Researcher: The target is a bacterial acylphosphatase: MIAKRLRVHGLVQGVGFRFSAMHEARQLGVNGWVRNRLDGSVEIQVEGGADAVNAMMRWAAHGPASARVVRLEVRDEKLEGCKDFSEHATY

The starting antibody Fv, numbered sequentially along each chain, is: VH: EVQLVESGGGLVQPGGSLRLSCAASGFDSEFDYTNWVRQAPGKGLEWVGQIGGSVFDYTTHYAESVKGRFTISRDDSKNSLYLQMNSLKTEDTAVYYCARDDIRSGSPFAYWGQGTTVTVSS VL: DIVMTQTPLSLSVTPGQPASISCKSSQSLLLTRRLTLLNWVLQKPGQSPQRLIYEVSNRGSGVPDRFSGSGSGTDFTLKISRVEAEDVGVYYCMQDLKGYTFGQGTKLEIK

Modeller: All structures here, and all verdicts on whether binding rises, falls or holds, are computed rather than measured.

Researcher: The first trial is heavy S54->T, at a serine with no stable target contact. What happens?

Modeller: Predicted binding is essentially unchanged. Threonine makes no lasting contact either, so its extra methyl probably has nothing to engage.

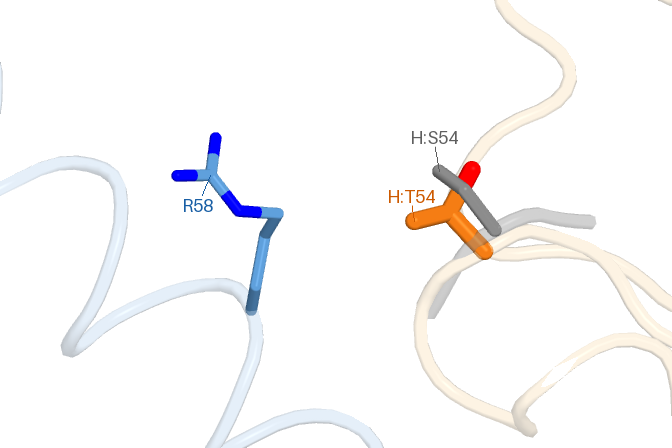
Heavy S54->T near target R58, with the old side chain gray, the new one orange and target residues blue. Here and below, any dashes link polar atoms that lie close in one sampled model; a bond that most other predictions lack is treated as absent in the text.

Researcher: What about heavy S54->E + R104->L? The arginine rests against target V74.

Modeller: The prediction stays about level. The glutamate finds no steady partner, and leucine only grazes target R71, L72 and V74, perhaps too lightly to add anything.

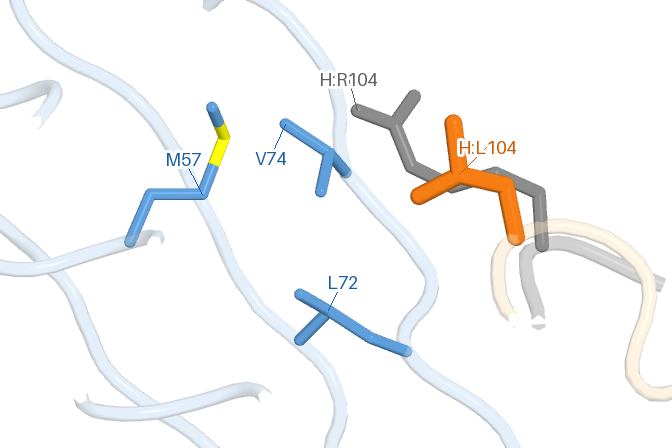
Heavy R104->L with target M57, L72 and V74.

Researcher: Light L37, in CDR-L1, sits against target V70. How does light L37->Y fare?

Modeller: It is far less likely to bind, by the model. No reliable pose emerges, so I can only suggest that the ring is too bulky for this spot.

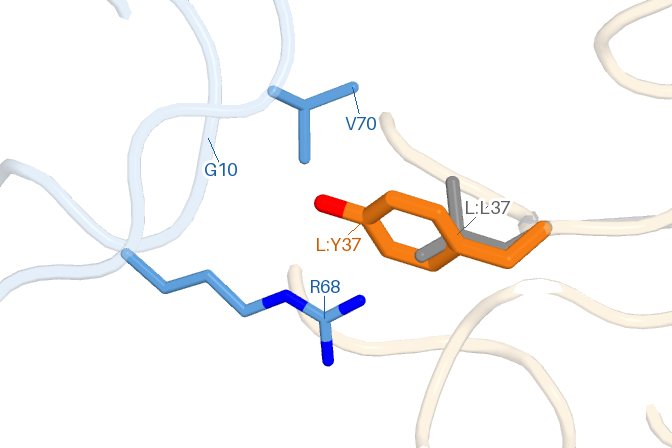
Light L37->Y laid onto the earlier design's pose, with target G10, R68 and V70.

Researcher: And heavy F31->L + A110->D? The phenylalanine touches target helix residues R58 and A61; the alanine has no regular partner.

Modeller: Expected affinity holds steady. Leucine keeps target R58 but loses A61, and the aspartate stays unengaged. Heavy I103 picks up target V70 and light T32 meets target L11, possibly compensating.

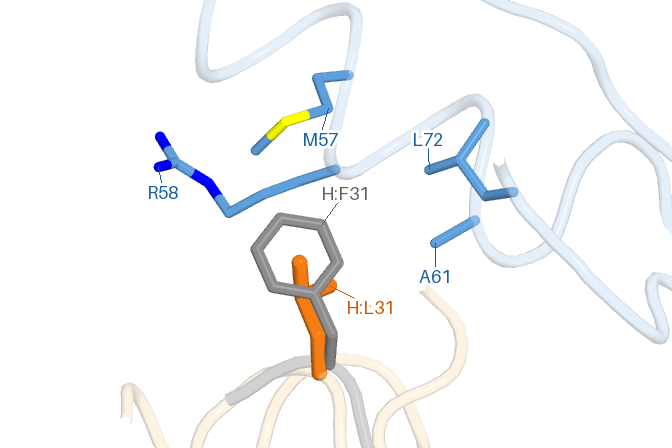
Heavy F31->L with target M57, R58, A61 and L72.

Researcher: In CDR-H3, heavy I103 lies against target R71 and shares a backbone-to-backbone hydrogen bond with target L72. What does heavy I103->F do?

Modeller: The modelled interaction gets weaker. The bond survives and the ring touches target A61 and V69 through L72, but light L35 loses target H9 and light L37 loses target V70. The added bulk may unseat the light chain.

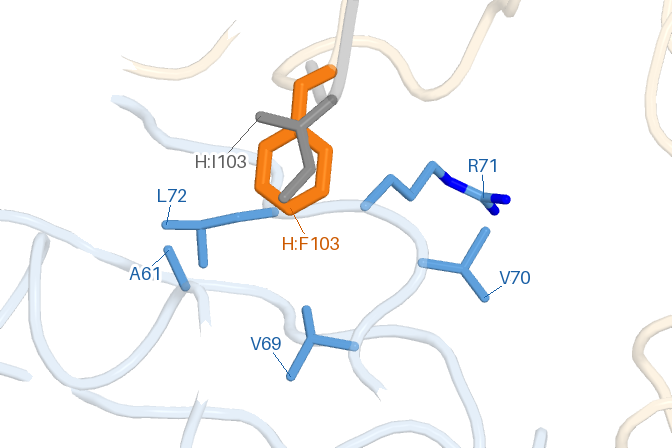
Heavy I103->F with target A61, V69, V70, R71 and L72.

Researcher: Heavy G106, in the same loop, just brushes target V70 and R71. What of heavy G106->W?

Modeller: That swap is predicted to diminish binding sharply. Tryptophan does contact target R71, so the contacts don't explain the drop. The loop may need glycine's small size or flexibility.

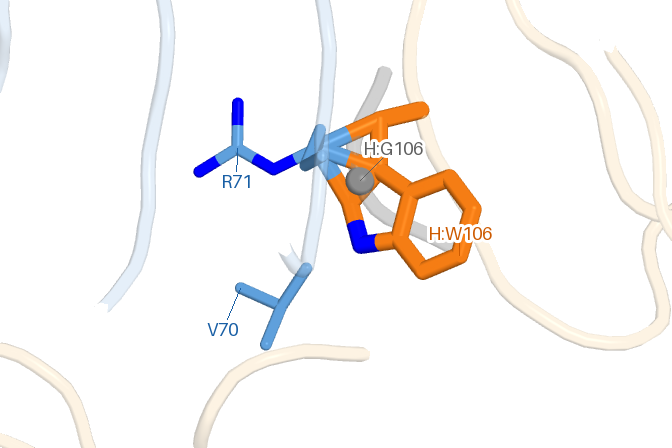
Heavy G106->W with target V70 and R71, the old binder laid onto the new pose.

Researcher: Light E55, in CDR-L2, forms a salt bridge with target R71. How about light E55->D?

Modeller: It comes out far behind in the prediction. The bridge persists, but the pose shifts: heavy I103 trades its backbone bond with target L72 for one with V74, and heavy F31 loses target A61. The shorter acid plausibly pulls the antibody out of register.

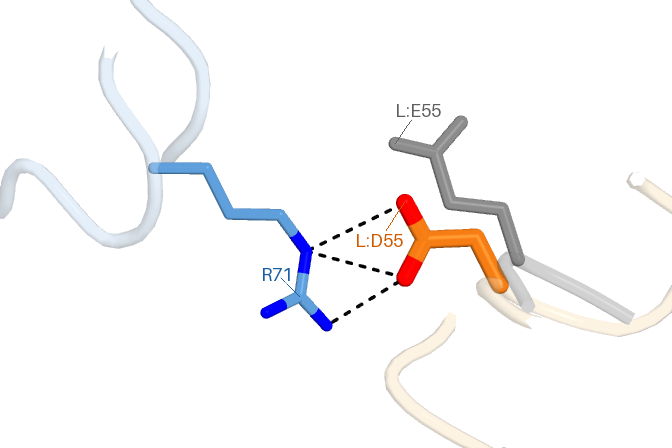
Light E55->D with target R71, the old binder laid onto the new pose.

Researcher: Take light R34->K + L97->Y. The arginine touches target D39, while the leucine, in CDR-L3, hydrogen-bonds through its backbone to target R68.

Modeller: The pair is expected to enhance affinity and becomes the current lead. Lysine has no steady contact, tyrosine keeps the backbone bond, and heavy I103 gains target A61. The antibody may settle more snugly, though neither swap can be credited alone.

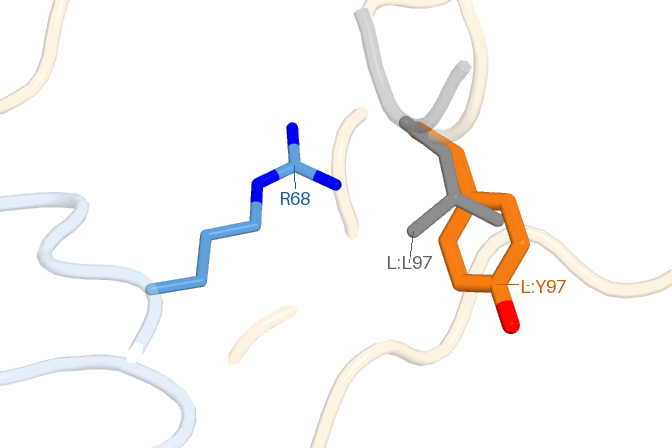
Light L97->Y with target R68.

Researcher: On that lead, what about heavy R104->E + light L31->Y? The arginine meets target V74, and the leucine nestles against target G10, L11 and R68.

Modeller: By the model, this variant is much less likely to bind, and it has no trustworthy pose. Either the reversed charge or the larger light-chain residue could be responsible.

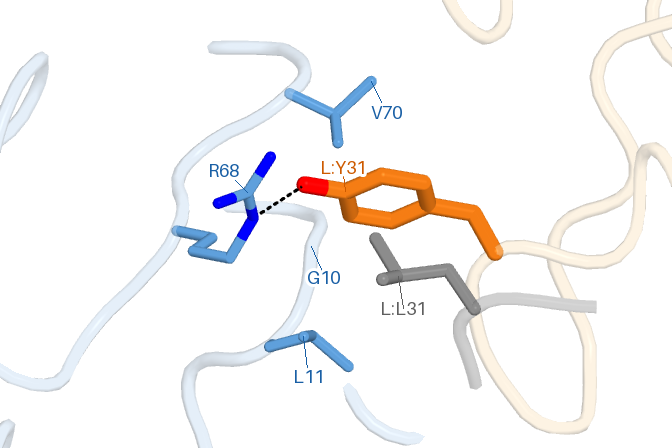
Light L31->Y with target G10, L11, R68 and V70.

Researcher: And heavy R104->F alone, at that same contact with target V74?

Modeller: It is predicted to boost binding and joins the current lead. The ring covers both target L72 and V74, nonpolar strand residues that probably suit it better than a charged side chain. Leucine, being smaller, only skimmed them.

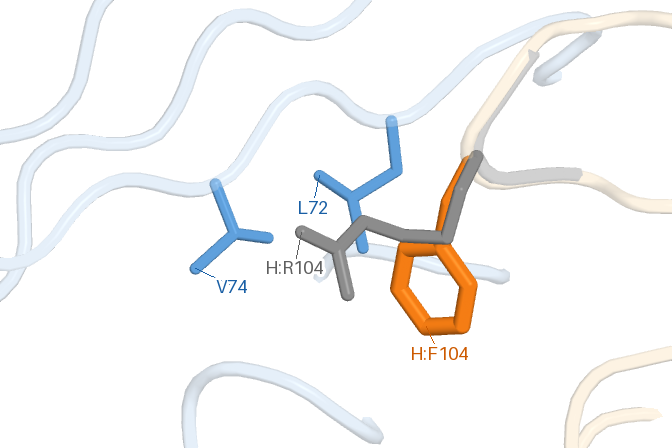
Heavy R104->F with target L72 and V74.

Researcher: What happens with light L37->I + Y97->M? The leucine contacts target V70, and the tyrosine's backbone bonds to target R68.

Modeller: The modelled interaction gets much weaker. Methionine retains the bond and light K34 reaches target D39, but isoleucine hardly meets target V70 or R68. Its branching may fit poorly, although losing the tyrosine ring could also matter.

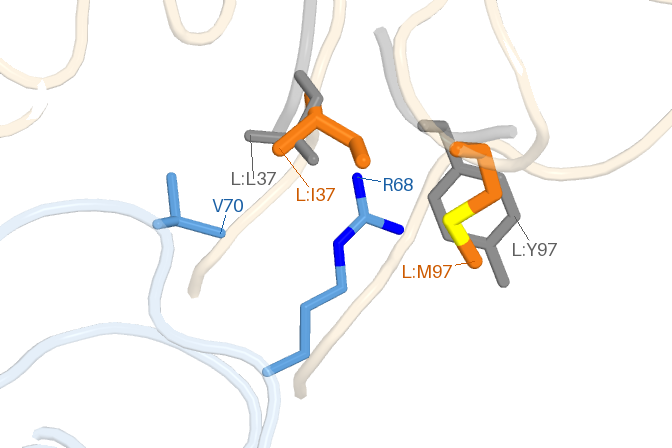
Light L37->I + Y97->M with target R68 and V70.

Researcher: How about heavy G106->K + light L31->I? The glycine skims target V70 and R71; the leucine touches target G10, L11 and R68.

Modeller: Together they are expected to reduce affinity greatly. Lysine only brushes target R71, isoleucine loses target G10, and heavy E30 leaves target R58. A positive charge beside that R71 may be unwelcome, but the two swaps can't be separated.

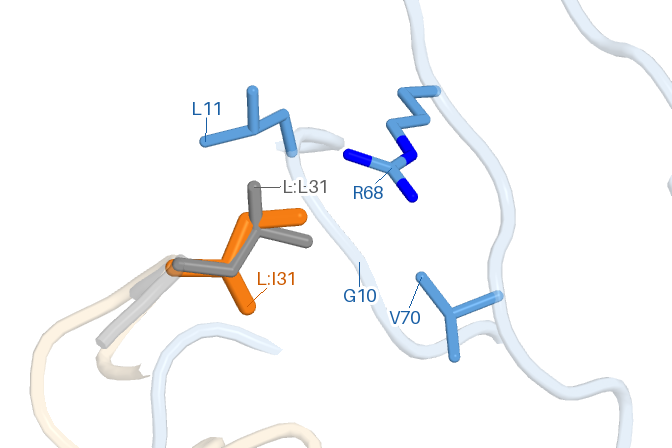
Light L31->I with target G10, L11, R68 and V70.

Researcher: Consider light T32->S + D96->N. The threonine lightly touches target G10 and L11, and the aspartate's backbone bonds to target R68.

Modeller: This comes out ahead in the prediction, and both swaps enter the current lead. Serine hydrogen-bonds to the backbone of target G10, and asparagine keeps the existing bond. Light R33 gains target D39, while light L31 loses target R68. The new bond may help, but so might removing the aspartate's charge.

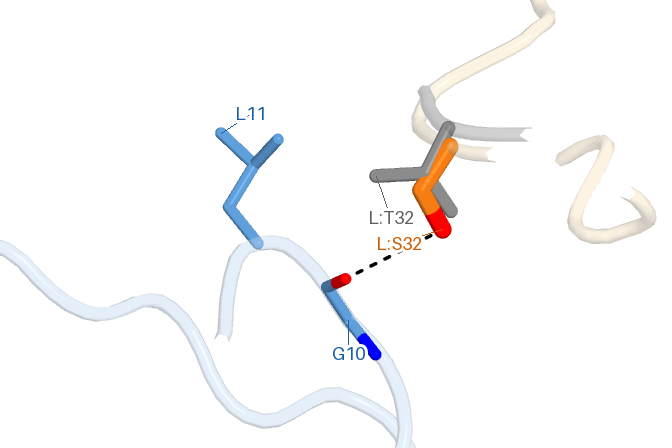
Light T32->S with target G10 and L11.

Researcher: What of light R33->M + E55->W? The arginine bonds to target L38's backbone and touches D39; the glutamate bridges to target R71.

Modeller: Predicted binding is about the same, so the current lead stands. Methionine keeps only target D39, and tryptophan spreads over target H9, V70 and R71. Light L37 loses target V70 as light L31 regains target R68. Broader packing may offset the lost polar bonds.

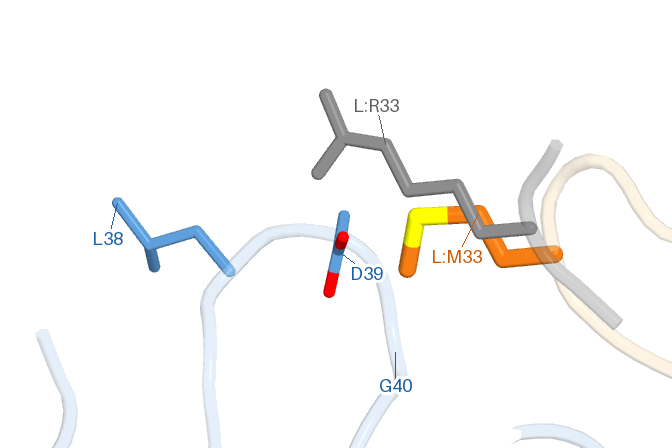
Light R33->M with target L38, D39 and G40.

Researcher: In CDR-H1, heavy E30 leans on target R58, and heavy F31 now covers target M57, R58 and A61. How does heavy E30->Q + F31->N do?

Modeller: It is predicted to diminish binding. Glutamine scarcely reaches target R58 and asparagine loses target M57, although heavy I103 adds target V69 and V70. Losing the charge, the ring or both probably loosens the hold on the helix.

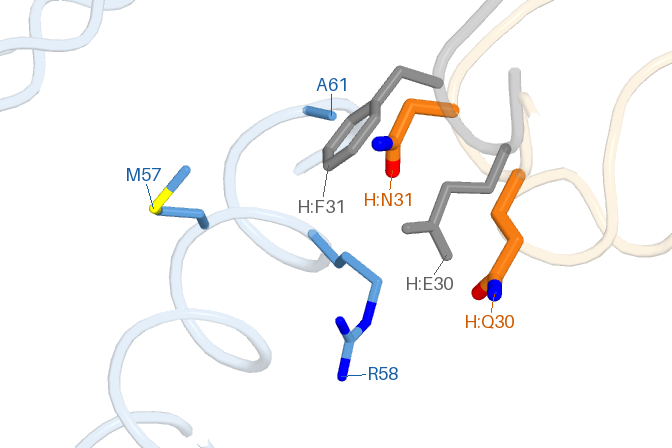
Heavy E30->Q + F31->N with target M57, R58 and A61.

Researcher: And heavy F31->W + F104->Y? The first covers that same helix patch, the second target L72 and V74.

Modeller: The pair falls far behind in the prediction. Tryptophan keeps the helix contacts, but heavy E30 loses target R58. Tyrosine holds target V74 and gives up L72, which heavy I103 now presses against. Extra bulk or a hydroxyl on a nonpolar patch could explain it.

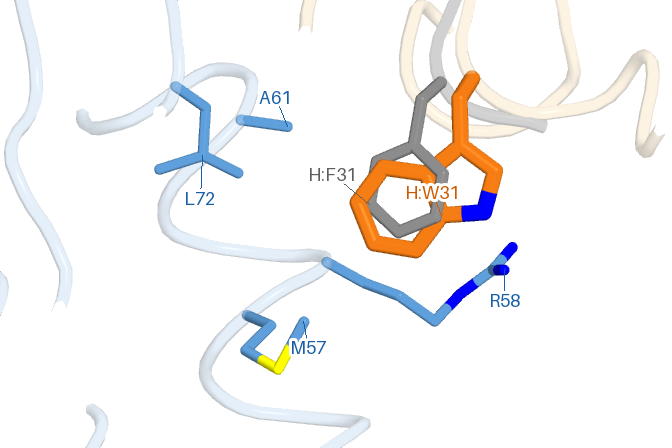
Heavy F31->W with target M57, R58, A61 and L72.

Researcher: Which design is best overall?

Modeller: The current lead, carrying heavy R104->F and light R34->K + L97->Y + T32->S + D96->N. Its modelled interaction is far stronger than the starting design's, and the predicted interface is confident.

Its sequence is: VH: EVQLVESGGGLVQPGGSLRLSCAASGFDSEFDYTNWVRQAPGKGLEWVGQIGGSVFDYTTHYAESVKGRFTISRDDSKNSLYLQMNSLKTEDTAVYYCARDDIFSGSPFAYWGQGTTVTVSS VL: DIVMTQTPLSLSVTPGQPASISCKSSQSLLLSRKLTLLNWVLQKPGQSPQRLIYEVSNRGSGVPDRFSGSGSGTDFTLKISRVEAEDVGVYYCMQNYKGYTFGQGTKLEIK

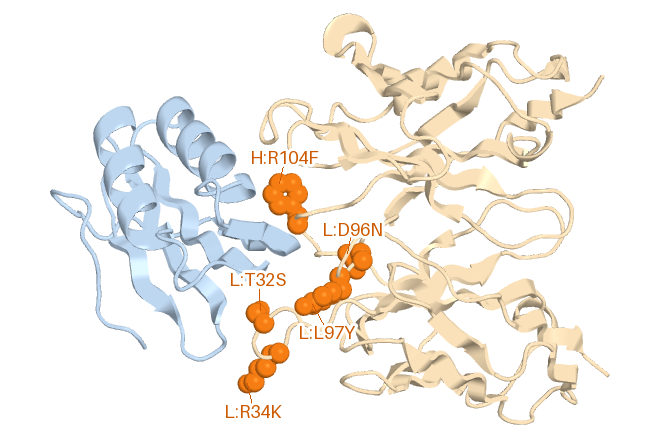
The final complex, with the target pale blue, the antibody pale orange and side chains that differ from the start as orange spheres.

Researcher: So what does this target want from a binder?

Modeller: The predictions favor closely fitted nonpolar side chains along its strands: heavy F104 over target L72 and V74, heavy I103 against target R71 with its backbone bonded to L72, and light L31, L35 and L37 across target H9 to L11 and V70. On the helix, they favor heavy E30 beside target R58 and phenylalanine or leucine at heavy 31, with heavy V55 and F56 also in contact.

The preferred design adds hydrogen bonds from a small polar residue, light S32, to target G10, and from the backbones of light N96 and Y97 to target R68. Light 55 seems to need reach toward target R71, since glutamate serves and tryptophan is tolerated in a pair, while aspartate fares badly.

The predictions argue against aromatic bulk at light 37, heavy 103 and heavy 106. Less certainly, because those swaps come in pairs, they discourage replacing light L31 or enlarging heavy F31 and F104.